A nanobody on the arginine-rich helices of FliT

The most distinctive residue of this site is a glutamate, an acidic side chain on a helical surface where arginines dominate. The surface belongs to the target, the flagellar protein FliT from Halomonas; the binder is a nanobody, a single antibody domain that makes contact mainly through three loops, CDR1, CDR2 and CDR3. Here are the two chains, each numbered sequentially from its first residue.

Target, FliT: MSAHLKGDAEAPVDRQALLLAAYESLMNASRRMLVSAEAGDWEALIEQEADYLVRVERIKRMDAQQPLDDGAAARKAALLEQILEQDLEVRRRLVERREELGRLIGSSRRQQALSRAYGPQQGGMPIDAAHRFGPPEP

Binder, starting design: QVQLVESGGGLVQAGGSLRLSCAASGISIDDYLMAWYRQDPGKQRALVARITLLGSTYYDDSVKGRFTISRDNAKNTVHLQMNSLKPEDTAVYYCNAVDPETYRDYWGQGTQVTVSS

Co-folded model of the target and the binder:
Amino acid sequence: MSAHLKGDAEAPVDRQALLLAAYESLMNASRRMLVSAEAGDWEALIEQEADYLVRVERIKRMDAQQPLDDGAAARKAALLEQILEQDLEVRRRLVERREELGRLIGSSRRQQALSRAYGPQQGGMPIDAAHRFGPPEP
Amino acid sequence: QVQLVESGGGLVQAGGSLRLSCAASGISIDDYLMAWYRQDPGKQRALVARITLLGSTYYDDSVKGRFTISRDNAKNTVHLQMNSLKPEDTAVYYCNAVDPETYRDYWGQGTQVTVSS
């Protein structure tokens, strides 16, 4: 396994070091998404999340191709824990934004007119599409 | 267009110090594994020092304690501080950047370091 990589990668470090660096790169990408979410830059966040998901799949495939020693596995686990924490906060802010938009749309003049026609049916069904498709739609 | 431009090489007496710099353009070094390599005439390039995206470092045994790699992401530069230089450190030094997800890499043109006895 590892012998092939040395011949192909004249300059780069070993495959374990490259995999850990790839997880560091993913952590940077997750942090950029969090910065965008904190700033309310939803257009940037949507683009970043699309790219992020592609990178997650690539890194999963890289990870599946090689074992890690105990030290590298511990480092990977620490990185993943931090990434998860950042991703959960990004998702929390996305859900909050989607709920805010739903309240604004629901209070429109047209929506209020329809509500009067059918009476107050306020305990309605939540719209729960965000978790089915990953990031919310623009 | 990606460019890595090394500077800071030259002639120095044994025991002296030099500081190499690598200025990157066309990429943000934030996302790259950065390294210094050196090449003796007629030999392959050998890794001298490496610094990860988050700042973890590796050094070849021959330079540990004497050389320090660092990154300045705000200025998009990487440095190699070389102390206690020996004639054996004489080589062309190259800056290298590797995208750890795609393995795409970039090289500078190199800077000559010559350590006189």

The glutamate is target Glu24. In the starting model the binder's CDR2 gathers around it, while CDR1 and CDR3 meet target arginines and a greasy patch that includes Ala21, Ala22, Leu18 and Met62. No laboratory measurement stands behind any of this: the structures are predicted, and each effect is called from a structure prediction model's own score for the interface. Each mutant is compared with the current lead, which at first is the starting design.

The first mutant carries one replacement in CDR1, Asp31Tyr. It is far less likely to bind, by the model, and the current lead stays. Asp31 forms a salt bridge with target Arg32; with Tyr31 the model finds no dependable placement for the binder. A likely reason is charge, since tyrosine has none to offer the arginine.

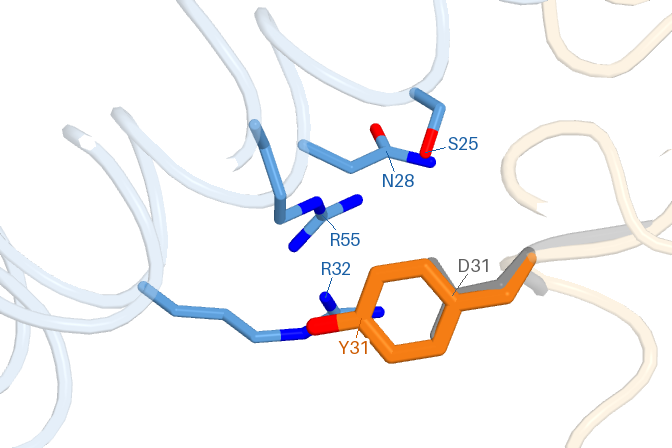
Close-up of Asp31Tyr laid onto the earlier design's pose, old side chain gray, new one orange, and target residues Ser25, Asn28, Arg32 and Arg55 blue. In every panel, a dashed line is a polar contact in that particular model; the text counts only contacts that most of the models share.

The next mutant combines Asp30Gln in CDR1, Arg50Pro and Ser56Gly in CDR2, and Pro100Asn in CDR3. By the model, this one too is far less likely to bind, and none of the four is kept. In the lead, the backbone of Asp30 hydrogen-bonds to target Asn28, Pro100 packs against target Ala21 and Ala22, and Arg50 and Ser56 only graze Ala17 and Glu24. The mutant's placement is uncertain. Asn100 is more polar than proline and probably suits the alanines less, but the four changes cannot be separated.

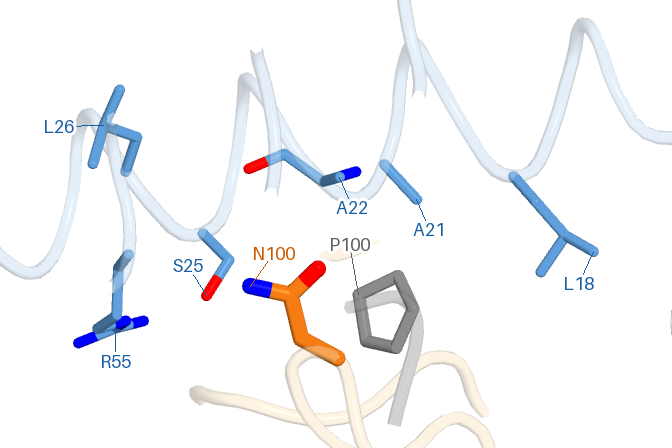
Close-up of Pro100Asn laid onto the earlier design's pose, with target residues including Leu18, Ala21, Ala22 and Arg55.

Another mutant joins Leu53Asn and Leu54Asp in CDR2 to Asn96His and Pro100Arg in CDR3. The model calls it far less likely to bind, so the current lead is unchanged. Both leucines hydrogen-bond to target Glu24 through their backbones; their side chains pack on Glu24, with Ser25 beside Leu53 and Met27 beside Leu54. Asn96 has no steady contact to lose. Asp54 would bring negative charge close to Glu24, a plausible source of repulsion, though no single replacement can be blamed.

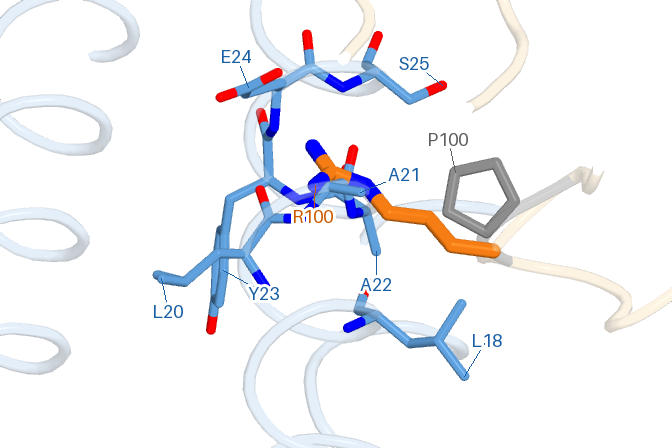
Close-up of Pro100Arg laid onto the earlier design's pose, with target residues including Ala21, Ala22, Glu24 and Ser25.

In CDR3, the mutant Glu101Asp changes one residue and keeps its charge. Even so, it is far less likely to bind, by the model, and is not carried forward. Glu101 forms salt bridges with target Arg55 and Arg58, hydrogen-bonds to Ser25, and packs on Ala22, Arg55 and Ile59. Aspartate is shorter, so in this setting it may not sustain all of those contacts; the model gives no reliable arrangement to check.

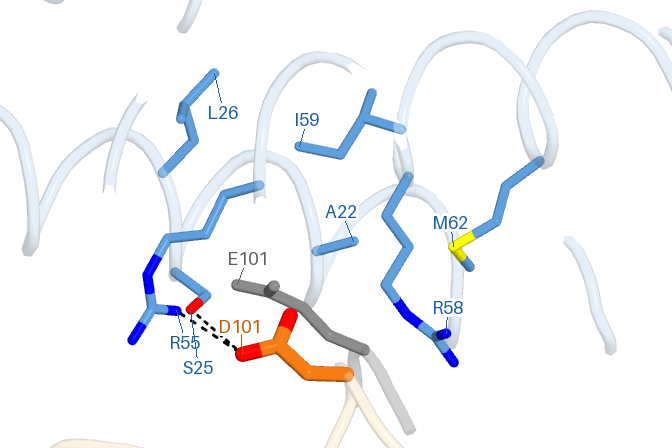
Close-up of Glu101Asp, with target residues including Ser25, Arg55, Arg58 and Ile59.

Leu53Phe is a single replacement in CDR2. The resulting mutant is, by the model, far less likely to bind than the current lead, which remains. Leu53 lies against target Glu24 and Ser25 and hydrogen-bonds to Glu24 through its backbone. Phenylalanine is also greasy but larger, and the extra bulk may be hard to accommodate here.

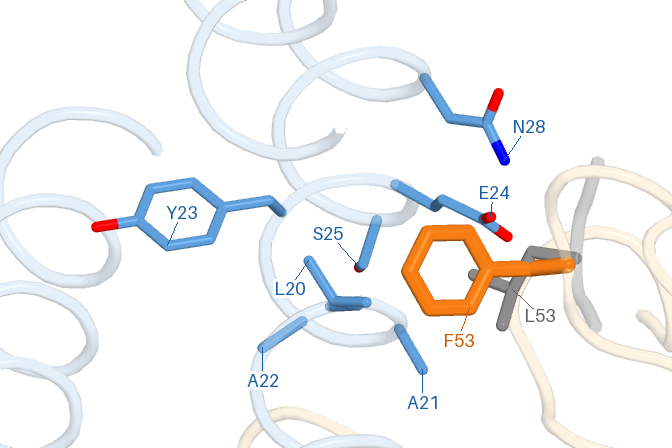
Close-up of Leu53Phe laid onto the earlier design's pose, with target residues including Ala21, Glu24, Ser25 and Asn28.

Now four replacements involving aromatic residues: Leu33Phe in CDR1, Arg50Tyr and Leu54Trp in CDR2, and Tyr103Phe in CDR3. Together they make a mutant far less likely to bind, by the model, and all are dropped. Leu33 and Arg50 make only light contact with target Leu18 and Ala17, Leu54 covers Glu24 and Met27, and Tyr103 packs on Leu18 and Met62. Added bulk at the first three positions could disturb the fit, but this group does not show which change matters.

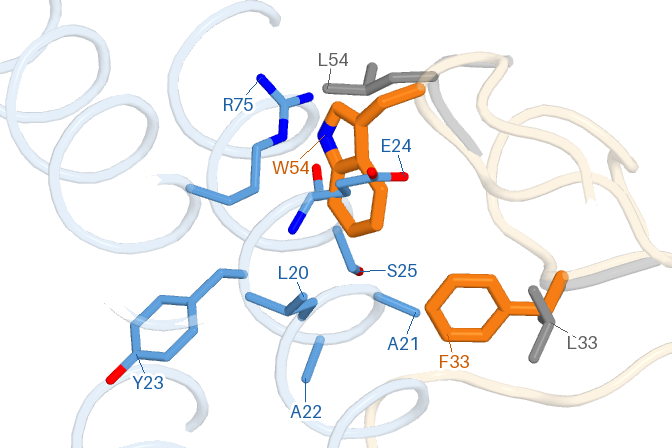
Close-up of Leu54Trp and Leu33Phe laid onto the earlier design's pose, with target residues including Ala21, Glu24, Ser25 and Arg75.

A different group pairs Leu54Val and Ser56Thr in CDR2 with Pro100Thr and Tyr103Lys in CDR3. It too is far less likely to bind, by the model, leaving the lead as it was. Leu54 packs on target Glu24 and Met27, Pro100 on the alanines, and Tyr103 on Leu18 and Met62. Lys103 would add positive charge to a surface already rich in arginine, which may contribute, although the effect belongs to the group.

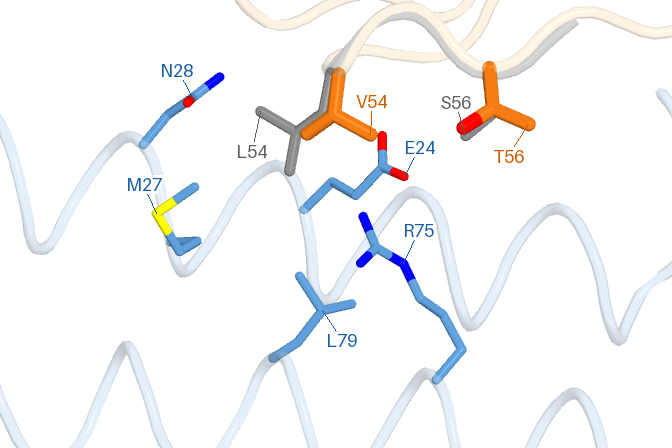
Close-up of Leu54Val and Ser56Thr laid onto the earlier design's pose, with target residues including Glu24, Met27, Asn28 and Arg75.

Leu33Phe is next tried by itself in CDR1. The verdict is again far less likely to bind, by the model, and leucine stays. Leu33 merely brushes target Leu18, so there is little contact to lose. The larger ring may crowd its surroundings, but the contacts alone do not explain so large an effect.

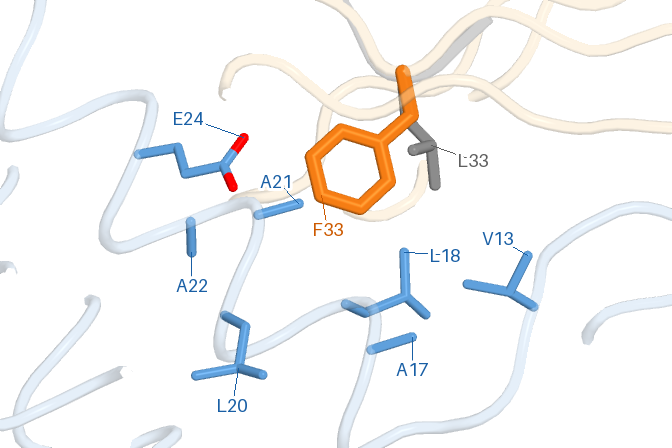
Close-up of Leu33Phe laid onto the earlier design's pose, with target residues including Val13, Ala17, Leu18 and Ala21.

Tyr103Leu, in CDR3, makes a mutant about as likely to bind as the current lead, by the model, and it is not adopted. Tyr103 packs on target Leu18 and Met62; Leu103 keeps Leu18 but loses steady contact with Met62. The preserved greasy contact with Leu18 may be enough to hold the balance.

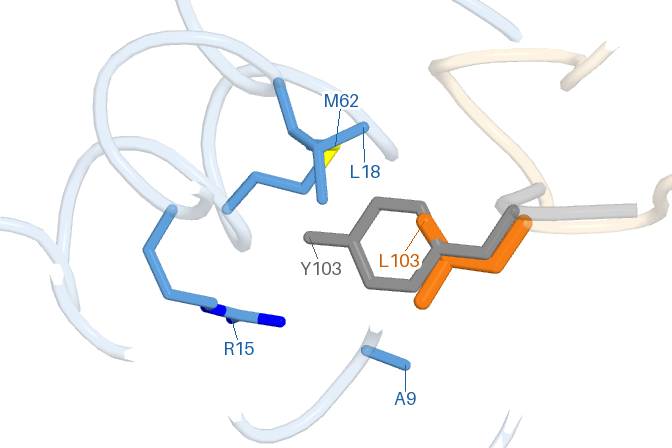
Close-up of Tyr103Leu, with target residues Ala9, Arg15, Leu18 and Met62.

CDR1 is tested again with Asp31Gln. By the model the mutant is far less likely to bind, and Asp31 is retained. Glutamine is polar but uncharged, so it cannot replace the salt bridge to target Arg32. As with tyrosine here, loss of the negative charge is the likely trouble.

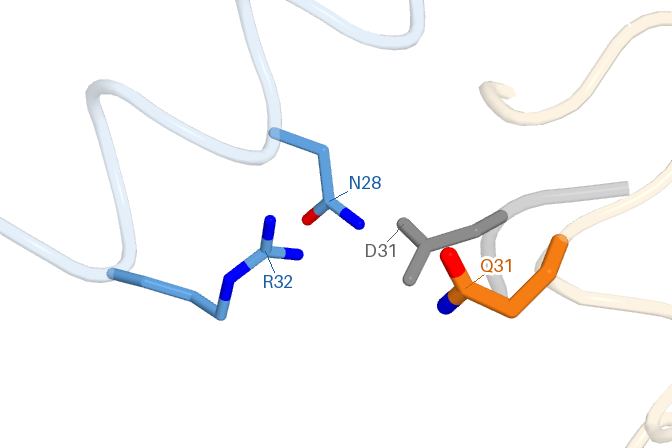
Close-up of Asp31Gln, with target residues Asn28 and Arg32.

The next mutant has Arg50Asp in CDR2 and Glu101Trp, Thr102Trp and Tyr103Val in CDR3. It is less likely to bind, by the model, and the lead does not change. Trp101 packs broadly on the target, from Ala22 to Ile59, and keeps a hydrogen bond to Ser25, yet the salt bridges to Arg55 and Arg58 are gone. Val103 has no steady contact, Asp50 and Trp102 still only graze Ala17 and Arg58, and the binder shifts, losing the Asp30 backbone bond to Asn28. Packing may not repay the lost charge pairing, but the changes came together.

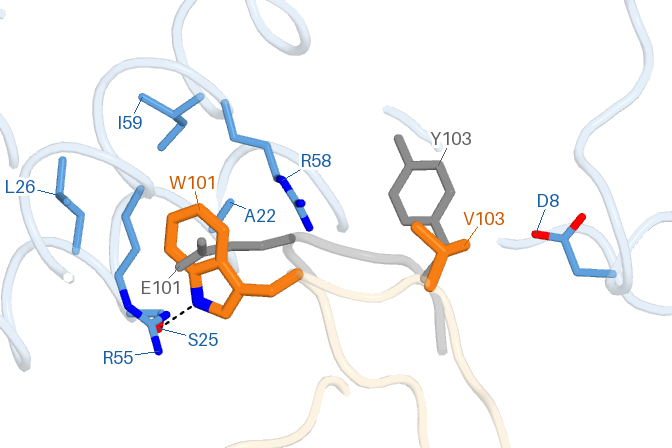
Close-up of Glu101Trp and Tyr103Val, with target residues including Ser25, Arg55, Arg58 and Ile59.

Arg104Asp is a single CDR3 replacement. This mutant is more likely to bind, by the model, and becomes the current lead, so Asp104 is carried forward. Neither arginine nor aspartate has a steady target contact at this position, so direct contacts do not explain the gain. Exchanging positive for negative charge may suit the arginine-rich surface at longer range.

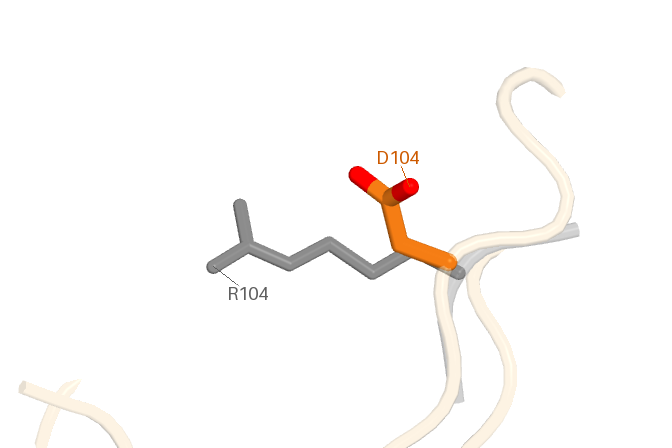
Close-up of Arg104Asp, with no target residue close enough to be drawn.

On this new lead, a mutant combines Leu33Asp in CDR1 with Arg50Gln, Leu53Thr and Leu54Ile in CDR2. It is far less likely to bind, by the model, and Asp104 remains the only change kept. Leu33 and Arg50 now pack on target Val13, while Leu53 and Leu54 still cover Glu24 and its neighbors. Asp33 would place a charge against greasy Val13, a probable cost, but its share is unknown.

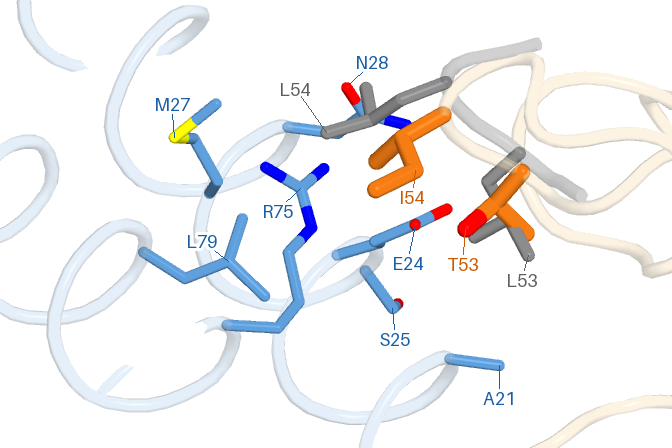
Close-up of Leu54Ile and Leu53Thr laid onto the earlier design's pose, with target residues including Glu24, Ser25, Met27 and Arg75.

Thr52Arg puts a positive charge in CDR2. The mutant is far less likely to bind, by the model, and threonine stays. Thr52 hydrogen-bonds to target Glu24. Arginine could in principle pair with that glutamate, but it is much larger, and its size may be what this spot cannot take.

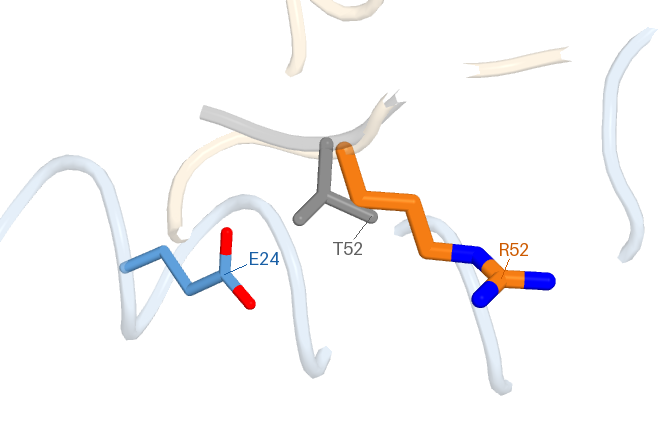
Close-up of Thr52Arg laid onto the earlier design's pose, with target residue Glu24.

Four replacements follow: Thr52Ser in CDR2, and Glu101Asp, Tyr103Glu and Asp105Glu in CDR3. Together they are more likely to bind, by the model, and all four join Asp104 in the new current lead. Ser52 keeps the hydrogen bond to target Glu24. Asp101 keeps Ser25 and the Arg55 salt bridge, while its backbone bonds to Arg58. Glu103 still packs on Leu18 and gains a salt bridge with Arg15; Glu105 only brushes Pro12 and Val13. The binder shifts, with Arg50 moving from Val13 to Ala17, Val98 now packing on Val13, and the Asp30 backbone bond to Asn28 lost. The new charge pair at Arg15 may help, but the credit belongs to the set.

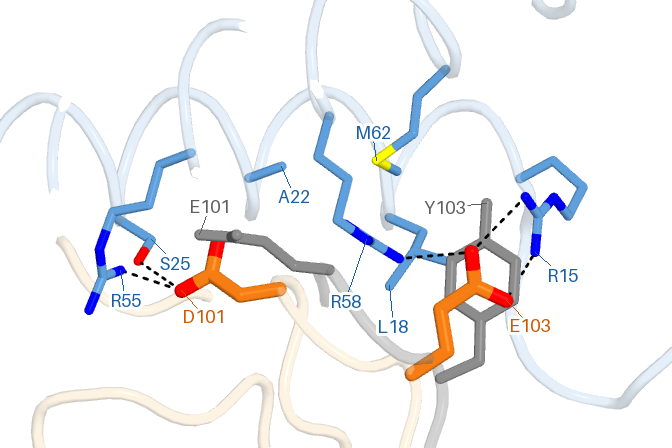
Close-up of Glu101Asp and Tyr103Glu, with target residues including Arg15, Leu18, Ser25 and Arg55.

The following mutant brings Leu33Phe, Arg50Phe, Ser56Leu and Pro100Asn to the new lead. By the model it is far less likely to bind, and nothing is kept. Leu33 now packs on target Ala21, Arg50 on Ala17, and Pro100 on Ala21 and Ala22, with a backbone hydrogen bond to Arg58. Bulky Phe33 may again fit poorly, but the other changes could contribute.

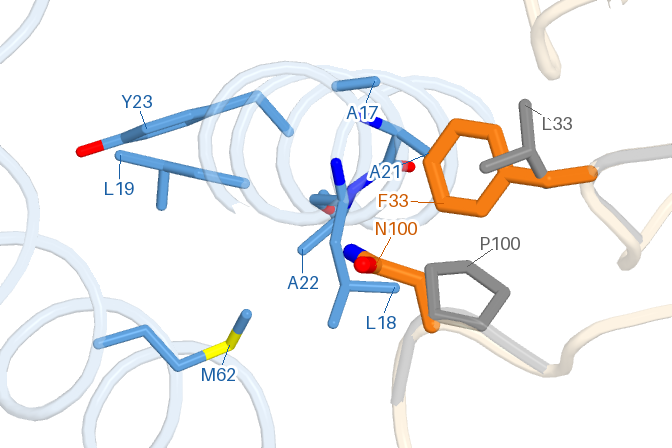
Close-up of Pro100Asn and Leu33Phe laid onto the earlier design's pose, with target residues including Ala17, Leu18, Ala21 and Ala22.

Ser56Val, in CDR2, is about as likely to bind as the current lead, by the model, and serine is retained. Both side chains only graze target Glu24 and Arg75. With so little contact at stake, a small change in polarity probably matters little.

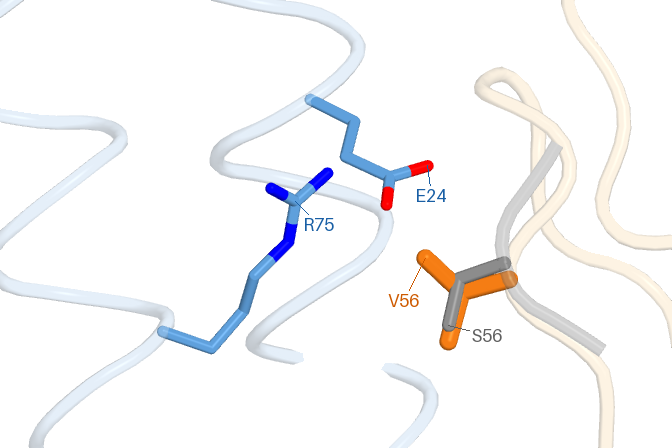
Close-up of Ser56Val, with target residues Glu24 and Arg75.

Pro100Leu replaces one greasy CDR3 residue with another. The mutant is far less likely to bind, by the model, so Pro100 stays. Leu100 keeps target Ala21 and the backbone bond to Arg58 but loses its packing on Ala22. Elsewhere, Val98 no longer packs on Val13 and Asp101 loses its hydrogen bond to Ser25. Leucine's different size and shape may disturb the loop's fit.

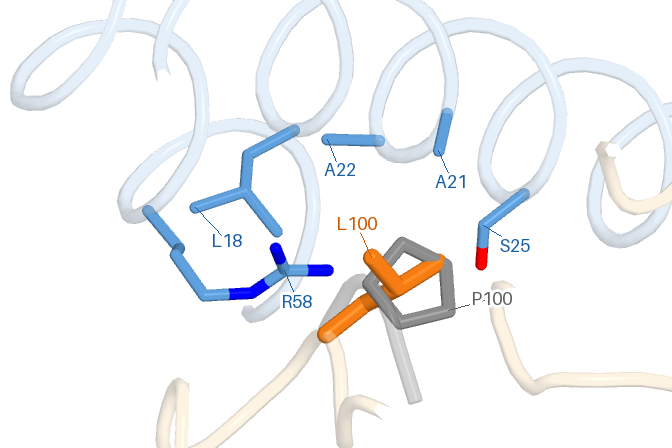
Close-up of Pro100Leu, with target residues including Ala21, Ala22, Ser25 and Arg58.

The best design overall therefore carries Thr52Ser, Glu101Asp, Tyr103Glu, Arg104Asp and Asp105Glu. It is far more likely to bind than the starting design, by the model, although its predicted interface is only moderately confident.

Binder, final design: QVQLVESGGGLVQAGGSLRLSCAASGISIDDYLMAWYRQDPGKQRALVARISLLGSTYYDDSVKGRFTISRDNAKNTVHLQMNSLKPEDTAVYYCNAVDPDTEDEYWGQGTQVTVSS

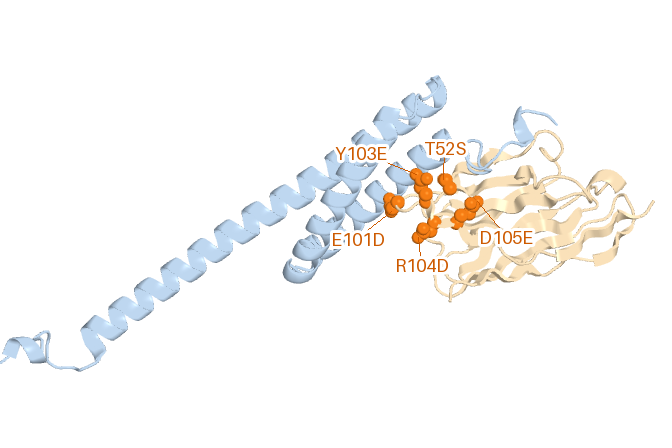
The whole final complex, target pale blue and binder pale orange, with the side chains that differ from the start as orange spheres.

What does this target want from a binder? The predictions favor negative charge facing its arginines. Binder Asp31 meets target Arg32, and neither uncharged replacement is tolerated. At position 101 an acid pairs with Arg55, but length depends on context: aspartate fails alone in the starting design and succeeds within the later group. Glu103 adds a pair with Arg15, also as part of that group, while leucine there merely holds even with tyrosine. Asp104 helps without touching the target.

Around target Glu24, the predictions favor a small hydroxyl side chain at position 52 and leucines at 53 and 54. Arginine at 52 and phenylalanine at 53 each fail alone; the case for Leu54 is weaker, because its replacements always came in groups. Leu33 and Pro100 suit the greasy patch around Ala21, and even the greasy replacements Phe33 and Leu100 fail alone. Position 56 is more forgiving, at least toward valine. Arg50 packs on Ala17 in the final model, but its own value is never isolated.

The advice from these predictions is to keep acids opposite the arginines, keep CDR2 compact around Glu24, and avoid extra bulk at positions 33, 52 and 53. Changes at 101 deserve testing together with their neighbors, since the same replacement can fare differently in a different setting.